The target was a DUF3828 domain-containing protein from Pseudomonas, possibly just one domain of it. Its binding site combined helices, strands and loops, with charged side chains bordering hydrophobic patches.

Target sequence: MRLHKKVYQALCLSALGLVLLGCSDKASTPQATVKQLADWYLKNGFKEGYSALFNIDDAKPLFDPAIIRLLGQAEAERDRQIKAHPEDKPPFVDNMFITGFQDRVDRYRITDTHQWGEIAHSQLAWSTLGDSTFNDTKVLLRKTPEGWRITDIIYDENHPAHRLTEALKIDR

Starting minibinder: SSSSSSSIEEADEEYLELLSEMYDRLEERARQRAAAGGDGGDEEELDREERALLEEYERLARQYERQQAEASSAFAEASQ

Computed backbone of the complex, before any changes:
Amino acid sequence: MRLHKKVYQALCLSALGLVLLGCSDKASTPQATVKQLADWYLKNGFKEGYSALFNIDDAKPLFDPAIIRLLGQAEAERDRQIKAHPEDKPPFVDNMFITGFQDRVDRYRITDTHQWGEIAHSQLAWSTLGDSTFNDTKVLLRKTPEGWRITDIIYDENHPAHRLTEALKIDR
Amino acid sequence: SSSSSSSIEEADEEYLELLSEMYDRLEERARQRAAAGGDGGDEEELDREERALLEEYERLARQYERQQAEASSAFAEASQ
């Protein structure tokens, strides 16, 4: 009988020797990354004149580099369309990229997290103000040397092609 | 419009699609494990399949990280 997965990982949460580097222990689990995204969104996602994804300097470290590049391409396309068609609503300005819907949210919960070594997913559920129901999303993550990073958000398990990586693609 | 940025976009897309498929396959295996109820033989085979998927992921992740490092070096040299 082989010993099952020994989680003798470094004591990354119990040793605070990296205190001067700030809260380096915050991204040691998939749940911590998802919590940071959700907390950031509640604080910043509904500021006047903001698209949450394009004003996310503090949240960028939560994402995989490939996602950060997709954001940059979407920002560049948005800026190009603003210049070319200033009278039209530009693409990529809605807040739906985090939750999959436009409504303001006021609560979240992380209800289920599955981890397979260095990849994981977490259920992140959102609720709107005054609503008792939750809308589930699935956040996909991988572990990197800099912590757990988000690789996608599936907005609806019944329509899994509806996800962050598809929403950020430039049409056609 | 078709130089190094186009190559990076294709690598990113392929990488993210493979990750999405890996997550789906691992979740399917987890459902199969739960449905099997911890039966010893079925559990051991599911463990082997899960390990093979994770090994494949590790190989793809290293390949992708190497490609990113090569692209970053080429960009830094071009910007000198």

The binder's first helix ran across the target from Gln73, past Ala66 and Ile67, to Leu140, while its second met the target's Trp116, Ile119 and Arg142. All structures and changes in binding here were computed rather than measured. A script made each variant by mutating the best binder so far, the incumbent.

The first variant changed glutamate 9 to arginine and aspartate 24 to arginine, for a predicted gain of affinity. Arg9 still lay against the target's Gln73 but lost glutamate's hydrogen bond to it, and position 24 had no lasting contact either way. Nearby, the binder's Glu13 settled onto the target's Leu70, and its Leu16 onto Thr151 and Thr165. That packing may have outweighed the hydrogen bonds lost here and elsewhere. Both mutations were kept.

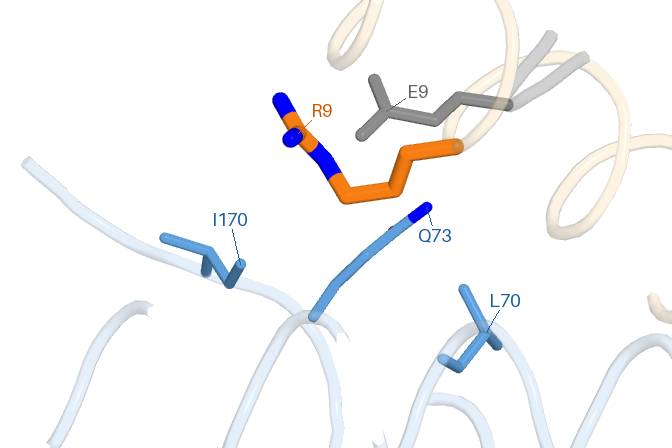
Glutamate 9 to arginine beside the target's Leu70, Gln73 and Ile170, with the old side chain gray, the new one orange and target residues blue. Throughout, dashed lines are the polar contacts of just the one model drawn; the text counts only contacts that most of the models share.

Against the new incumbent, leucine 16 to proline with leucine 54 to tyrosine was predicted to bind far worse, and no reliable pose emerged. Leu16 had nestled among the target's Ala66, Ile67, Thr151 and Thr165, and Leu54 against Trp116 and Ile119. Proline disrupts helices, making it the likelier culprit.

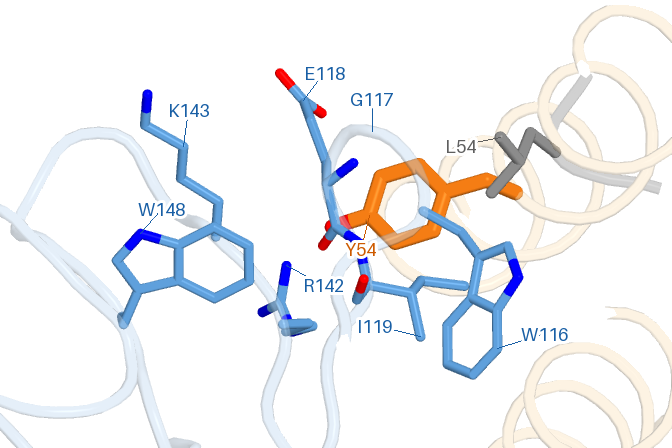
Leucine 54 to tyrosine, laid onto the earlier pose near the target's Trp116, Ile119 and Arg142.

With glutamate 58 to arginine, the modelled binder gripped the target better. On the second helix, Glu58 had sat close to the target's Glu118, pairing two negative charges. Arginine turned that likely repulsion into a salt bridge, and was carried forward.

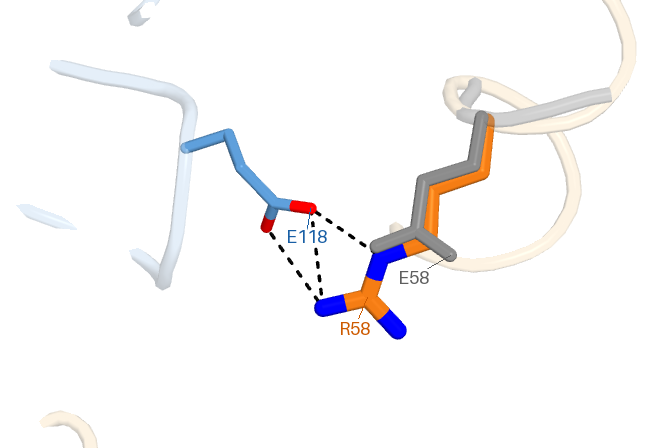
Glutamate 58 to arginine beside the target's Glu118.

Leucine 16 to arginine with leucine 19 to alanine pushed predicted binding sharply downward, leaving the pose uncertain. Both leucines had touched the target's Thr151. Putting a charge into a largely hydrophobic contact while shortening the side chain one turn along probably spoiled the packing.

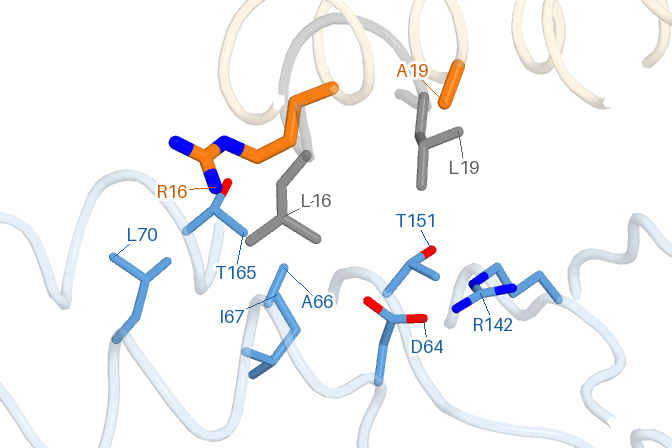
Leucine 16 to arginine and leucine 19 to alanine near the target's Ala66, Ile67 and Thr151.

A variant combining aspartate 12 to glutamate, glutamate 17 to lysine and leucine 54 to methionine was expected to associate much less readily. Glu12 preserved the contacts with the target's Ala66 and Arg69. Lys17, however, gave up a salt bridge to the target's Lys169, while also ending a like-charge pairing with Glu166, and Met54 held Ile119 but not Trp116. The binder's Glu13 also left the target's Leu70 and Lys169. Any of these losses could have contributed.

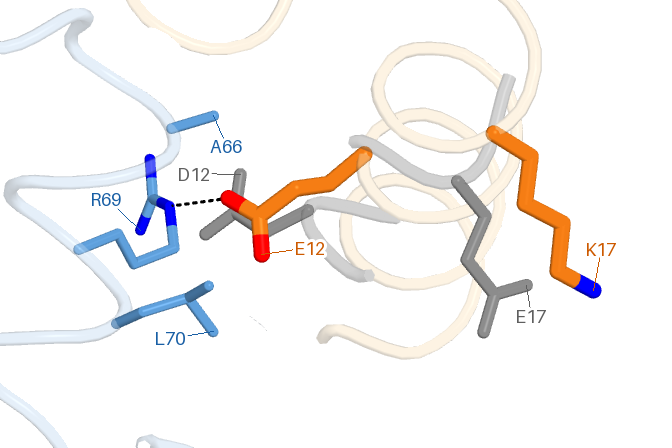
Aspartate 12 to glutamate and glutamate 17 to lysine, with the target's Ala66, Arg69 and Leu70 and the old binder laid onto the new pose.

For glutamate 50 to glutamine with arginine 58 to leucine, the prediction was a loss of affinity. Glu50 had only grazed the target's Trp116, and glutamine made no lasting contact. Leu58 leaned on the target's Ile119 instead of pairing with Glu118, and the pose shifted. The hydrophobic contact may have been a poor substitute for the salt bridge.

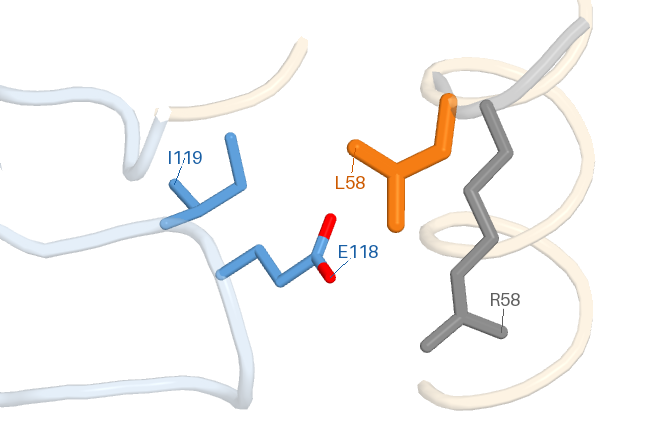
Arginine 58 to leucine beside the target's Glu118 and Ile119.

Glutamate 13 to methionine, on its own, was computed to bind far worse than the incumbent. Glu13 had rested against the target's Leu70 and Lys169, but methionine yielded no convincing pose. Glutamate plausibly suited this spot by offering carbons to the leucine and a negative charge near the lysine. Methionine could supply only the carbons.

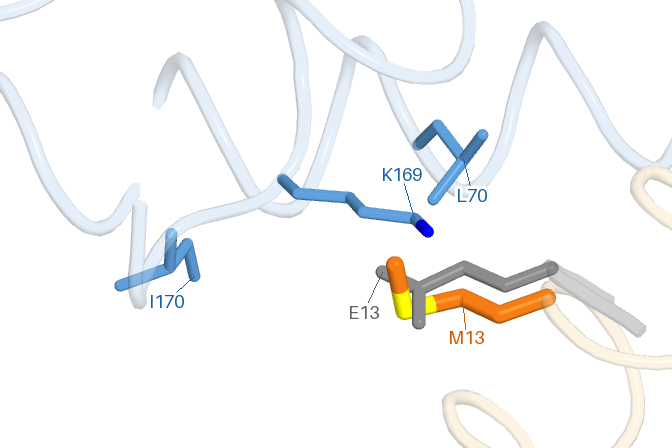
Glutamate 13 to methionine near the target's Leu70, Lys169 and Ile170.

With isoleucine 8 to leucine, tyrosine 57 to histidine and alanine 61 to valine, the predicted grip tightened. Position 8 stayed clear of the target. Tyr57 had spanned the target's Glu118, Ile119 and Arg142, whereas the smaller histidine touched only Ile119, and Val61 reached Arg142 where alanine had not. Sharing that surface between adjacent helical turns may have improved the fit. All three mutations entered the incumbent.

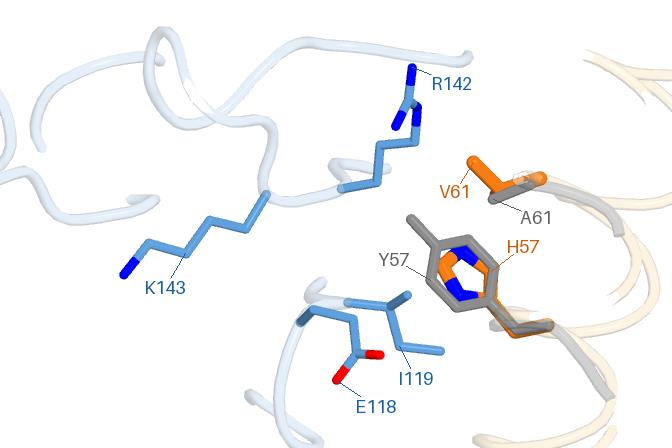
Tyrosine 57 to histidine and alanine 61 to valine near the target's Glu118, Ile119 and Arg142.

Leucine 46 to isoleucine with glutamine 68 to alanine moved predicted binding essentially nowhere. Position 46, in the binder's loop, lost its contact with the target's Trp116, while position 68 just brushed Arg69 before and after. The loop contact seemed dispensable, and the incumbent stayed.

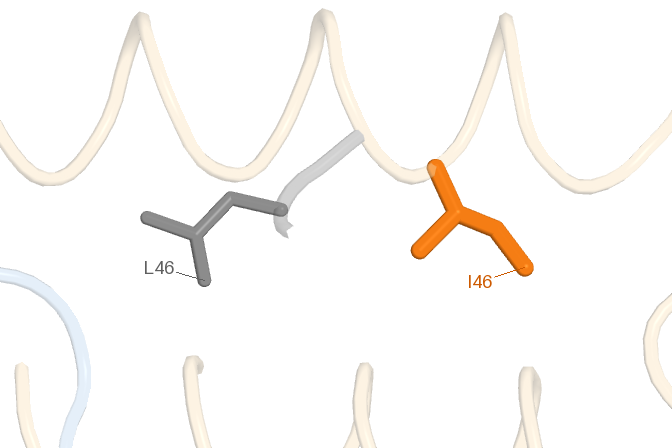
Leucine 46 to isoleucine, with the old binder laid onto the new pose and no target residue close enough to draw.

Tyrosine 23 to histidine, leucine 54 to tyrosine and glutamine 68 to methionine gave a variant expected to associate about as readily as the incumbent. On the first helix, Tyr23 had hydrogen-bonded to the target's Thr151 and the backbone of Leu141 and Arg142. Histidine lost those bonds, kept the packing on Ile119 and Leu140, and added Ala120 and His121. Tyr54 retained only the target's Trp116, Met68 skimmed Arg69, and the binder's Arg58 lost its salt bridge. Nothing was kept, but the tolerance of Tyr54 strengthened the earlier case against proline.

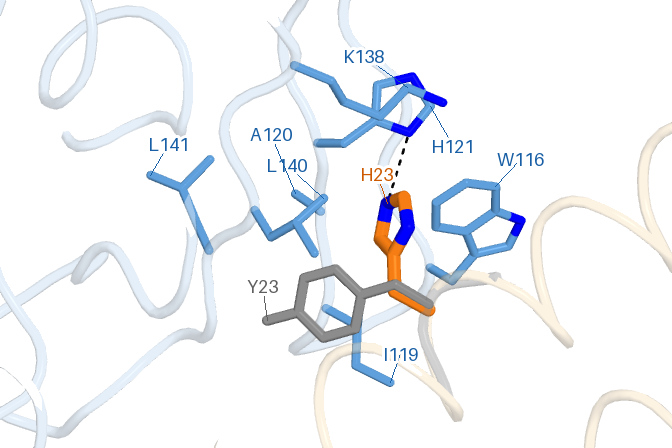
Tyrosine 23 to histidine among the target's Ile119, Ala120, His121 and Leu140.

Methionine 22 to isoleucine with tyrosine 23 to valine brought a predicted gain of affinity. Ile22 lightly touched the target's Ile119, where methionine had made no stable contact. Val23 shed all of tyrosine's hydrogen bonds and packed only against the target's Leu140. Elsewhere, the binder's Glu50 met the target's Trp116, and its Gln68 hydrogen-bonded to Arg69. A smaller side chain perhaps let the helices seat better, though neither mutation was tested alone. This became the incumbent.

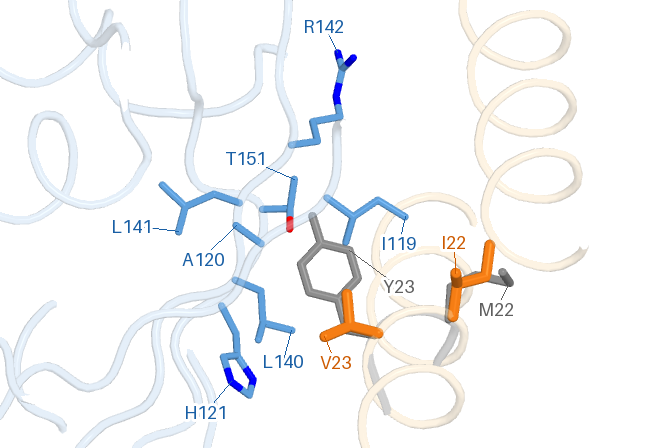
Tyrosine 23 to valine and methionine 22 to isoleucine near the target's Ile119, Leu140 and Thr151.

Serine 5 to glutamine was predicted to bind about as well as the incumbent. Neither side chain, near the binder's N-terminus, engaged the target, and the mutation was dropped.

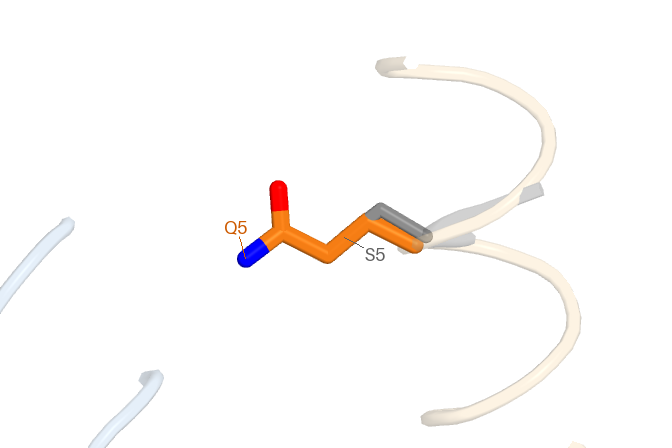
Serine 5 to glutamine, with no target residue near enough to draw.

With serine 5 to glutamine and aspartate 42 to glutamate together, the modelled grip was about the same. The loop residue kept its charge and, like position 5, remained off the interface. Neither mutation was retained.

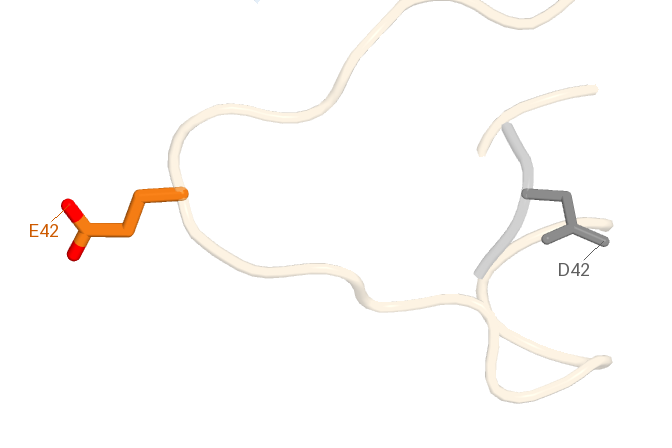
Aspartate 42 to glutamate, with the old binder laid onto the new pose and no target residue in range.

Leucine 16 to glutamine, leucine 19 to tyrosine and arginine 58 to tyrosine drove computed binding steeply downward, with no dependable pose. The variant made one packed leucine polar, enlarged the other, and removed the charge facing the target's Glu118. Blame could not be divided, but every variant that replaced Leu16 had fared badly.

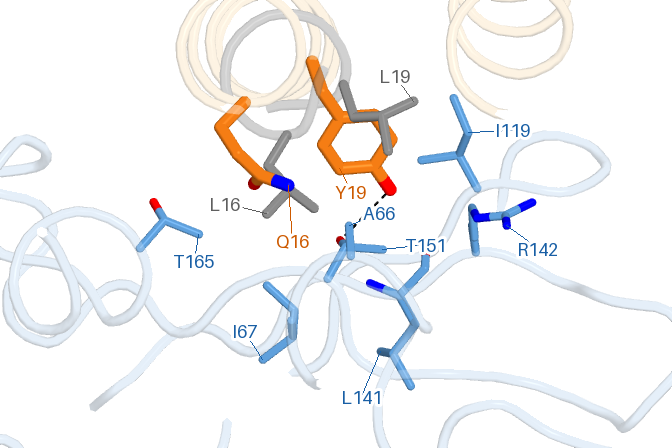
Leucine 16 to glutamine and leucine 19 to tyrosine near the target's Ala66, Ile67, Thr151 and Thr165.

Glutamate 13 to methionine with serine 20 to leucine was expected to associate far less readily, and the binder took a different pose. Met13 met the target's Ala161 instead of Leu70 and Lys169. Leu20 exchanged serine's hydrogen bond to the target's Asp152 for packing against Glu157 and Pro160. Since Met13 had already done poorly alone, the leucine's own effect was unclear.

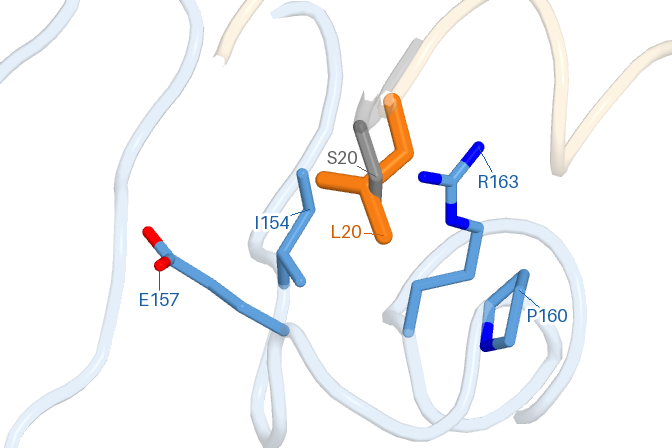
Serine 20 to leucine near the target's Glu157, Pro160 and Arg163, with the old binder laid onto the new pose.

For aspartate 12 to glycine, the prediction was little change in affinity. Glycine gave up a salt bridge to the target's Arg69 and packing against Ala66 and Leu70, so the contacts did not explain the result. The incumbent stood.

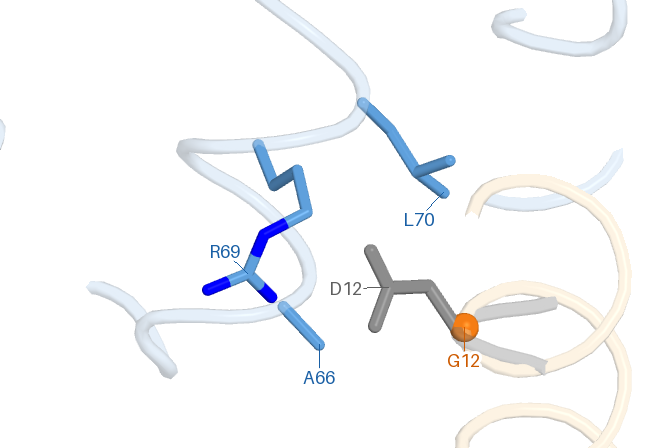
Aspartate 12 to glycine beside the target's Ala66, Arg69 and Leu70.

The best design overall was the variant that introduced Ile22 and Val23, having inherited Leu8, Arg9, Arg24, His57, Arg58 and Val61. It had a confidently modelled interface and was predicted to bind far better than the start.

Final sequence: SSSSSSSLREADEEYLELLSEIVRRLEERARQRAAAGGDGGDEEELDREERALLEEHRRLVRQYERQQAEASSAFAEASQ

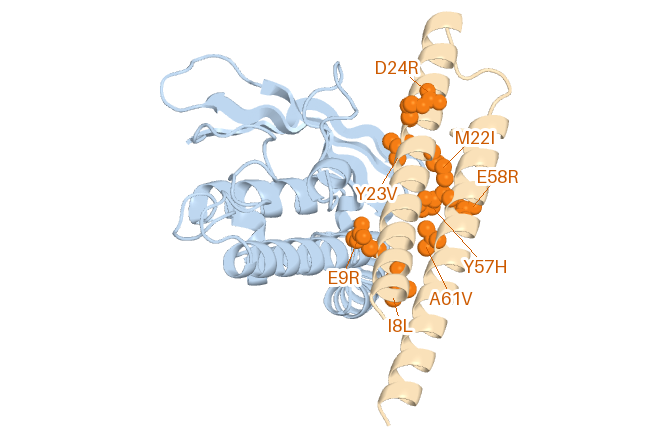
The final complex, with the target pale blue, the binder pale orange and side chains that differ from the start as orange spheres.

For this target, the predictions favored a first helix with leucines at 16 and 19 against the patch formed by the target's Ala66, Ile67, Thr151 and Thr165, although neither leucine was mutated alone. The clearest single preferences were glutamate at binder position 13, by the target's Leu70 and Lys169, and arginine at 58, opposite Glu118. Results from combined mutations also supported a compact hydrophobic residue at 23 against the target's Leu140, histidine at 57 and valine at 61 by Ile119 and Arg142, and keeping Glu17 and Leu54. Positions 5, 12, 42 and 46 looked forgiving. The predictions argued against methionine at 13 and a negative charge at 58, and, less directly, against proline or polar side chains at 16 and lysine at 17.